# Side-chain swaps in a minibinder against a DUF484 family protein

A phenylalanine lies midway along a helical site on the target, a DUF484 family protein from Gammaproteobacteria, flanked by leucines, a tyrosine and several arginines. The starting 94-residue minibinder meets this surface with its second and third helices. All structures here are computed, and every binding outcome is inferred from them rather than measured.

Target sequence: MTIEKVEDSPLTPEAVRNYLRSNPEFFIENSELLNTLKVPHQSGGAISLLEHQVHVLRDRNKEFHTRLDRLLEHARDNDHKFQQTRRFVLSALESQDLAELSDAVERSLYDDFGVEACSLILFSETPIDGCRAERVIDANRYIGTILTSQKAICGEFPANEMNWLFQRNGIRSAAIAPLQQLQLLGVLAVGHSDANFYRSGMGTLFLNYVSEVLQRLIPDLANRGA

Starting binder: MTIAELGEAAQEIVRQAAAEIAASKPEDVFAIVRRKMGEIGQLVLQFIIDSPDMTDDEFDEVLGIYLDAASQAYMIGIRFLLEAHHEEQKRRHH

Predicted complex (target, then binder):
């Protein structure tokens, strides 16, 4: 097929029609023109409308799948946390003393929740077998501002506070919950070597569950030991 | 349904969880909580399906409603078990 130059003649609809009749292969060689032509009864607009509708539906389908995937990811995370917290609650309720409770907390946080570091500190003037016991006055020297918050907090903390809290070096971020009923009972903390790991409050949800359990069980178990 | 109405519908499921847990045996509490978390998830899923023009900020708000309601139902269950355990310990220690 050859395109002839008709330089000085005005193009009429009849001339274009006759040319296309004589050159049936024209659109094989110029196929990109089909994407720009409008065909009122062959639905040139309808072809374009159908392509537009398919594009809109594909975009909506993609957006829906993305949102569904995000919801399902959160639902799977919740189911995992539900099972992990269920196992913790059942183990904690079986504890006969504070040492067993402390062990249940550590097993749950390390083995189920997968934390890098954890610390449960009970506030006592005397040692408690199988537990980390500290005097409140000593704790206030290192983490006093944290203890006065009375709320779980997370973020990056100074190394001296983290070193005391976790009894190790290298912890850069933490989620920390004061344990309180009528009085300050202790502190529960989880920590990570990455300064950004606990930056956005990601760790506070499960810590709230564990803290709620501990705040109720610690007084009960301490009284049994008396 | 608006996002505010979704929030209220999720809170109704939380209230139903509280009522069912209060009438239950301790060994049934986790089954009730899991079922109610599933009902909240289904409610939120249906809202997302019915709201095709939702913005990303609105979707994040909807996810927040899901997570908050699920957390509340779970905490209600935990508190009930702790109270039941406390009462059992009192009976065993006099």
């Amino acid at each position: 097929m050859t395109i002839e130059k008709v330089e000085d003649s005005p193009l009429t609809p009849e001339a274009v029609r006759n040319y296309l009749r004589s050159n049936p292969e024209f659109f094989i060689e110029n196929s990109e023109l089909l994407n720009t032509l409008k065909v009122p009864h062959q639905s040139g607009g309808a072809i374009s409308l159908l392509e537009h509708q398919v594009h809109v539906l594909r975009d909506r389908n993609k957006e829906f799948h993305t949102r569904l995937d995000r919801l399902l990811e959160h639902a799977r995370d919740n189911d995992h946390k539900f099972q992990q917290t269920r196992r913790f609650v059942l183990s904690a309720l079986e504890s006969q003393d504070l040492a067993e409770l402390s062990d249940a907390v550590e097993r749950s946080l390390y083995d189920d929740f997968g934390v890098e570091a954890c610390s449960l500190i009970l506030f006592s003037e005397t040692p408690i077998d199988g537990c980390r016991a500290e005097r409140v006055i000593d704790a206030n020297r290192y983490i006093g501002t944290i203890l006065t918050s009375q709320k779980a907090i997370c973020g990056e903390f100074p190394a001296n506070e983290m070193n005391w809290l976790f009894q190790r070096n290298g912890i850069r971020s933490a989620a920390i919950a004061p344990l309180q009923q009528l009085q300050l009972l202790g502190v529960l903390a989880v920590g990570h070597s990455d300064a950004n790991f606990y930056r956005s409050g990601m760790g506070t949800l499960f810590l709230n569950y564990v803290s709620e359990v501990l705040q109720r069980l610690i007084p009960d178990l301490a009284n049994r030991g008396a | 349904m608006t996002i505010a109405e979704l929030g209220e519908a999720a809170q109704e499921i939380v209230r139903q969880a509280a009522a069912e847990i209060a009438a239950s045996k301790p060994e049934d509490v986790f089954a009730i909580v899991r079922r109610k978390m599933g009902e909240i998830g289904q409610l939120v899923l249906q809202f997302i399906i019915d709201s095709p023009d939702m913005t990303d900020d609105e979707f994040d708000e909807v996810l927040g409603i899901y997570l908050d309601a699920a957390s509340q139902a779970y905490m209600i269950g935990i508190r009930f078990l702790l109270e039941a355990h406390h009462e059992e310990q009192k009976r065993r220690h006099h």

Each mutant carries swaps in the binder and is compared with the parent, the best design up to that point.

## 1. R34A, V44T, S51D and L82I

Together, R34A, V44T, S51D and L82I give a large predicted loss and are dropped. A34 gives up the salt bridge to target D79 and the contact with target F82, while T44 only grazes target L71. I82 keeps target V213 and R216 but loses E212 and L217. Position 51 has no steady contact either way, and the blame cannot be assigned to one swap.

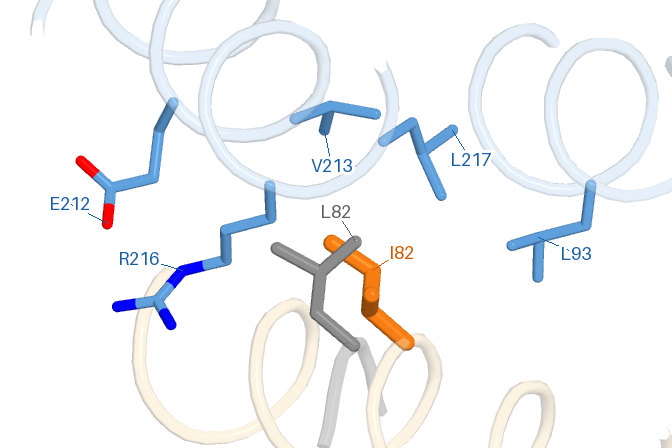
Binder L82I near target E212, V213, R216 and L217, with the old side chain gray, the new one orange and target residues blue. In every panel, a dashed line is a polar contact in that particular model; the text counts only contacts that most of the models share.

## 2. Y74S

Y74S comes out ahead in the prediction and becomes the parent. The third-helix tyrosine hydrogen-bonds to the backbone of target F82 and R86 and lies against F82, T85 and Y209. Serine keeps only the contacts with F82 and Y209. Lost contacts do not explain a gain, but the tyrosine may fit poorly between the target's two rings.

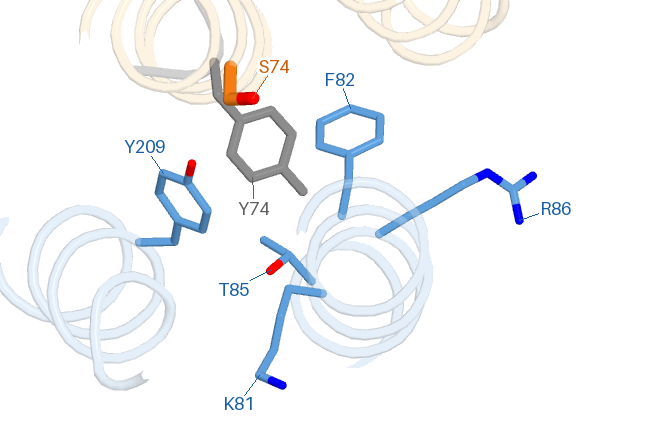
Binder Y74S beside target F82, T85, R86 and Y209.

## 3. F30V, Y66Q, H85I and Q89Y

The calculation disfavors F30V, Y66Q, H85I and Q89Y as a set, so the parent stays. V30 no longer reaches target V89, and Q66 keeps target L71 but loses H74 and A75. I85 still touches target L93, and Y89 preserves the hydrogen bond to target R224. Removing two aromatic rings is a plausible cause.

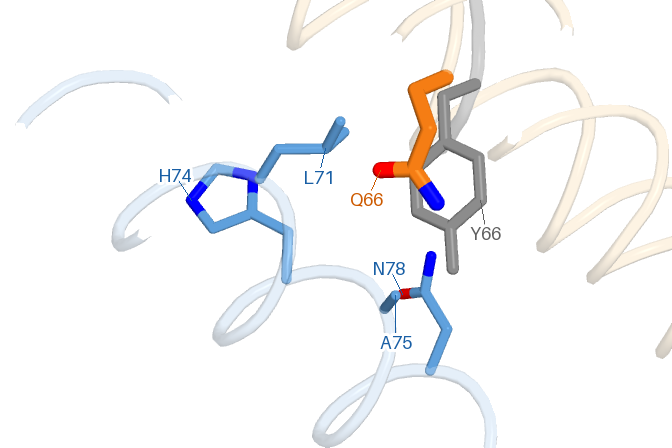
Binder Y66Q beside target L71, H74, A75 and N78.

## 4. M37Q, F59L, S74M and R79K

Combining M37Q, F59L, S74M and R79K yields a predicted gain, and all four are carried forward. Q37 trades packing against target N78 and F82 for a hydrogen bond to N78. M74 adds target T85 to F82 and Y209, perhaps because a flexible nonpolar chain fills this space comfortably. L59 retains target R67 and R70, while K79 touches target E212 without the former salt bridge. No swap can be credited individually.

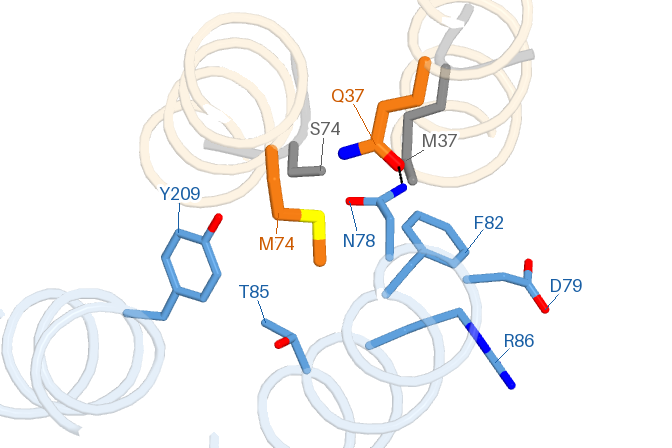
Binder S74M and M37Q near target N78, F82, T85 and Y209.

## 5. L59V

L59V leaves the prediction essentially unchanged and is not kept. The shorter valine, in the third helix, touches target R67 but not R70, so that second contact appears dispensable.

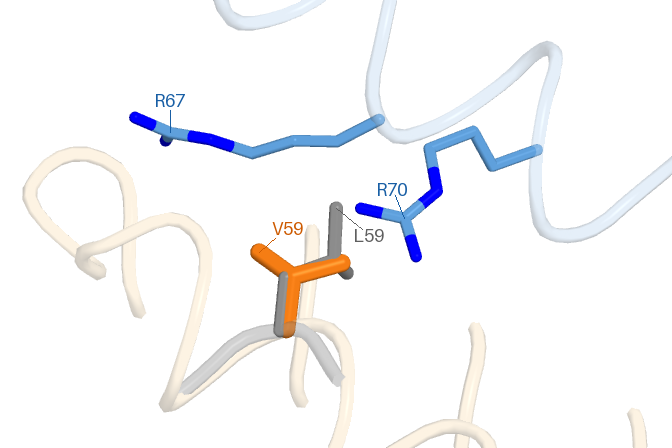
Binder L59V beside target R67 and R70.

## 6. I48V

I48V comes out level with the parent, which stays. One carbon smaller, this second-helix residue loses target R67 but retains the hydrophobic contact with L71, which may suffice.

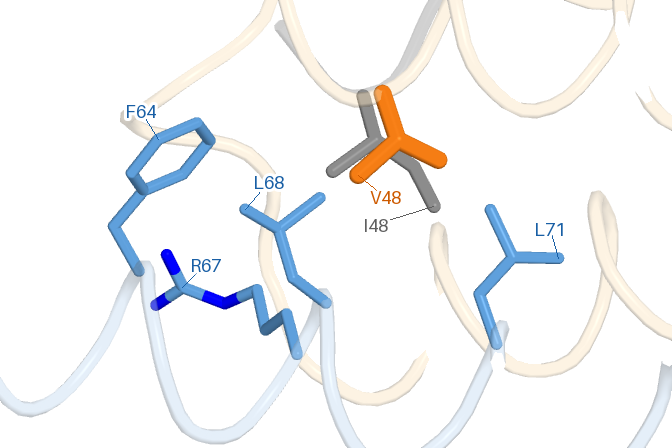
Binder I48V near target F64, R67, L68 and L71.

## 7. R34H, S51N, L67P and M74L

The calculation is indifferent to R34H, S51N, L67P and M74L together, and none is adopted. H34 replaces the salt bridge to target D79 with a hydrogen bond and still meets F82. L74 keeps methionine's partners, and position 51 remains peripheral. P67 nearly loses target H74, yet even this proline within a helix brings no net penalty.

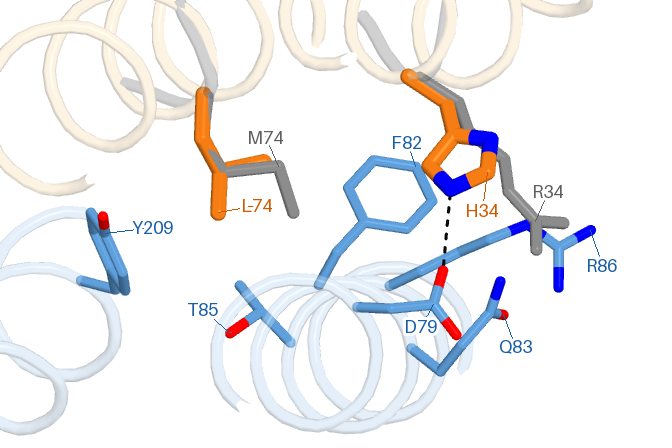
Binder M74L and R34H near target D79, F82, T85 and Y209.

## 8. P52R

With P52R there is neither a predicted gain nor a loss, and the parent stands. Binder loop residues 52 and 54 lose their backbone hydrogen bonds to target R67, and the new arginine approaches the like-charged target R60. New packing, including binder M54 against R67, may compensate.

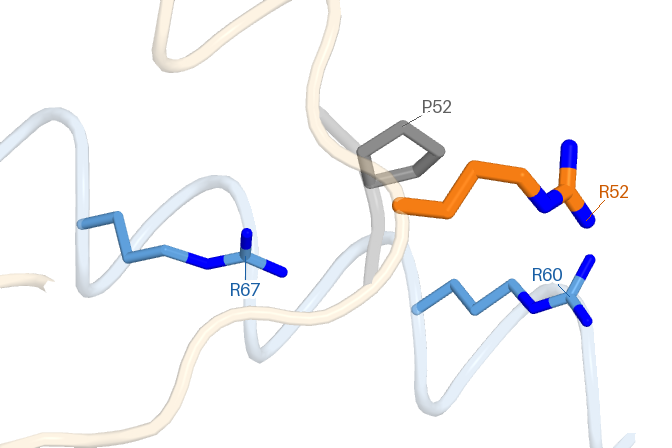
Binder P52R near target R60 and R67.

## 9. Y66F

Y66F ties with the parent in the prediction and is set aside. The ring still rests against target H74 and A75 and adds N78, suggesting that the hydroxyl contributes little.

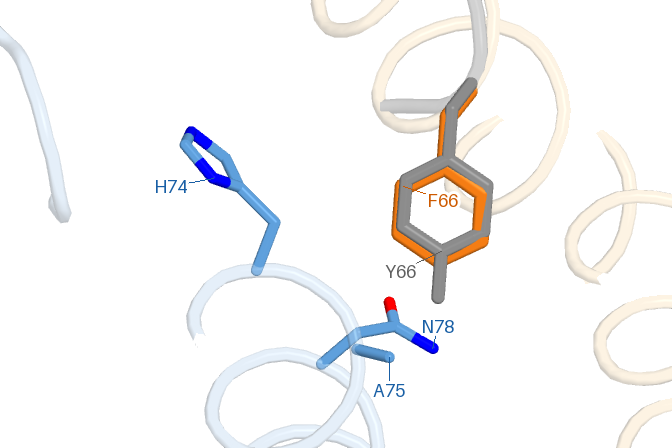
Binder Y66F beside target H74, A75 and N78.

## 10. Q37T, P52D, D60W and E83Q

The mutant with Q37T, P52D, D60W and E83Q comes out behind in the prediction and is discarded. Each swap removes a polar link to the target: the hydrogen bonds to N78 and R67 and the salt bridges to R70 and R216, respectively. W60 now leans on target H74, and binder D56 pairs with R70, but apparently neither makes up the deficit.

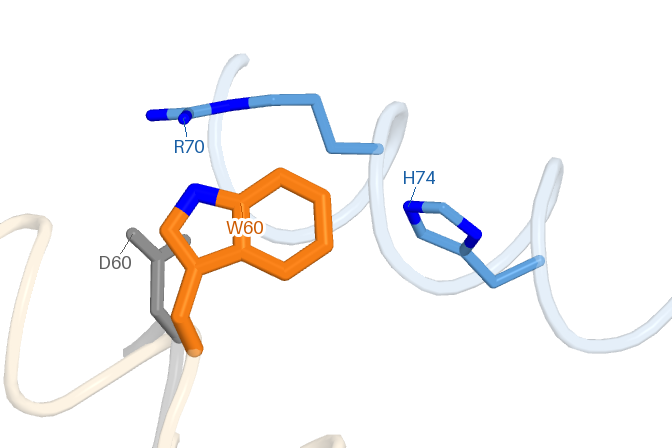
Binder D60W beside target R70 and H74.

## 11. M74L

M74L alone makes no appreciable predicted difference, so methionine remains. Leucine contacts the same target residues, F82, T85 and Y209, suggesting that either medium-sized aliphatic chain suits this spot.

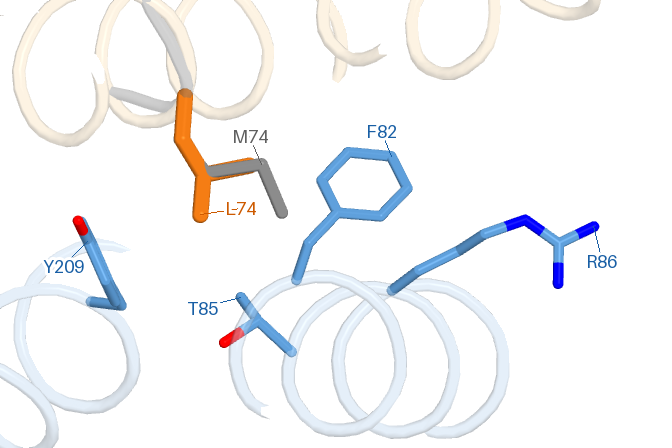
Binder M74L beside target F82, T85, R86 and Y209.

## 12. F30V, L59Y, S71T and L81Q

A large predicted loss follows F30V, L59Y, S71T and L81Q, and the parent is retained. V30 falls short of target V89 and L90, and T71 loses target L205. Y59 hydrogen-bonds to the backbone of target R67 but leaves R70, while position 81 stays marginal. Reduced hydrophobic coverage may be responsible.

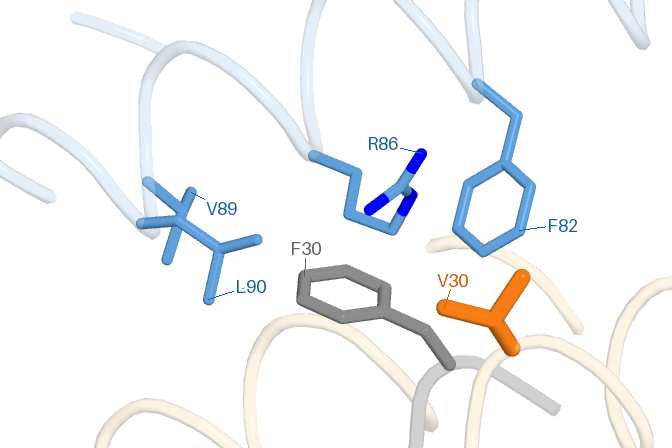
Binder F30V near target F82, R86, V89 and L90.

## 13. F30M, M54F, D60A and E83L

F30M, M54F, D60A and E83L are strongly disfavored by the calculation and go no further. M30 covers most of the phenylalanine's patch but misses target L90. F54 contacts target R67 without the backbone hydrogen bond. A60 and L83 cannot form the salt bridges to target R70 and R216, a likely part of the cost.

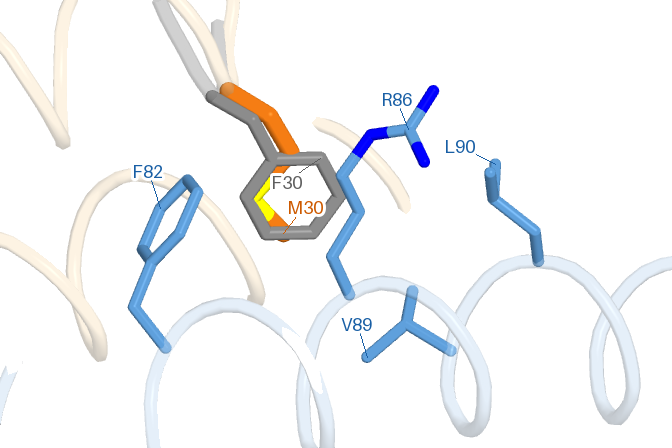
Binder F30M near target F82, R86, V89 and L90.

## 14. F30D, I48E, L59D and K79Y

With F30D, I48E, L59D and K79Y, the mutant falls far behind in the prediction and is rejected. The three acids form salt bridges to target R86, R67 and R70, respectively, and Y79 hydrogen-bonds to target E212. However, D30 abandons target F82, V89 and L90, and E48 leaves L71. The added charge pairs seem a poor exchange for nonpolar packing.

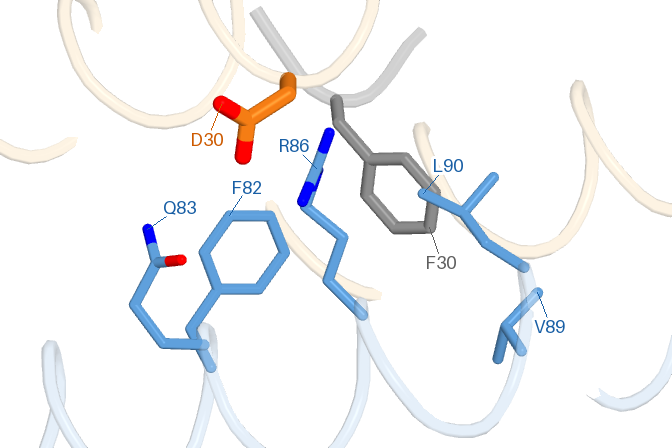
Binder F30D near target F82, R86, V89 and L90.

## 15. Q37V, L59I, M75F and E83H

Q37V, L59I, M75F and E83H bring a large predicted loss, leaving the parent in place. V37 cannot hydrogen-bond to target N78, H83 loses the salt bridge to target R216, and I59 loses target R70. F75 keeps target N208, Y209 and E212, so the contacts do not show whether its bulk matters.

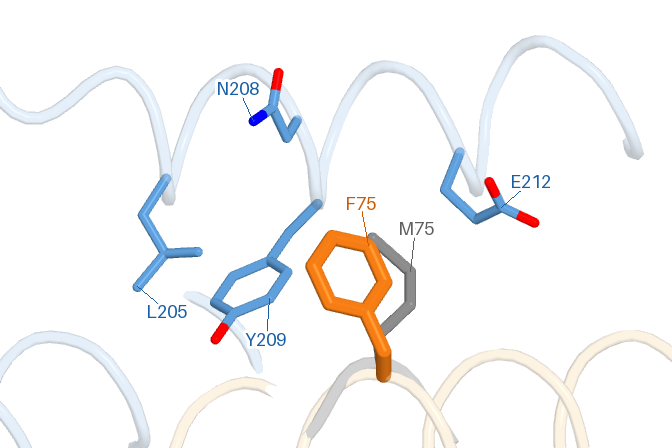
Binder M75F near target L205, N208, Y209 and E212.

## What the target asks of a binder

The best design is mutant 4, which differs from the start by M37Q, F59L, Y74M and R79K. It comes out far ahead of the start in the prediction, with a confidently modelled interface.

Final binder: MTIAELGEAAQEIVRQAAAEIAASKPEDVFAIVRRKQGEIGQLVLQFIIDSPDMTDDELDEVLGIYLDAASQAMMIGIKFLLEAHHEEQKRRHH

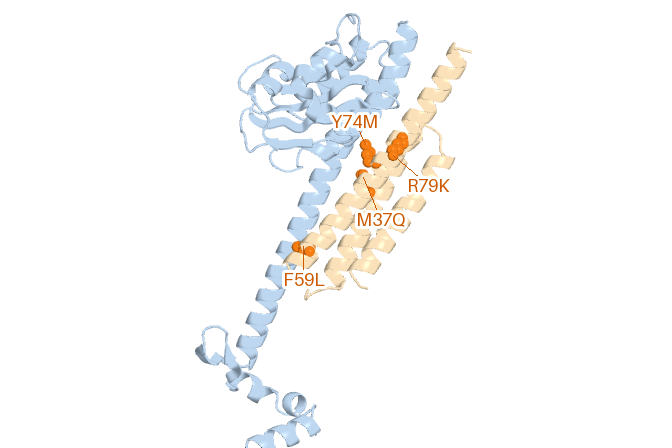
The final complex, with the target pale blue, the binder pale orange and side chains that differ from the start as orange spheres.

The predictions favor a nonpolar center around target F82 and Y209. The clearest evidence concerns binder position 74, where serine beats tyrosine, and methionine, present in the best design, is matched by leucine. Binder F30 spans target F82, R86, V89 and L90, while binder M75, I78 and L82 cover the stretch from target N208 to L217. Every mutant replacing F30 comes out behind, although each carries other swaps.

Around this center, the calculations favor keeping binder Q37 against target N78, a hydrogen-bond donor at 34 against target D79, and acids at 60 and 83 against target R70 and R216. These preferences also rest on combined swaps. Either tyrosine or phenylalanine serves at binder position 66, valine is tolerated at 48 or 59, and arginine at 52.

The changes to avoid, according to the predictions, are tyrosine at 74, removing several polar links at once, and trading hydrophobic contacts for charges merely because a target arginine is within reach.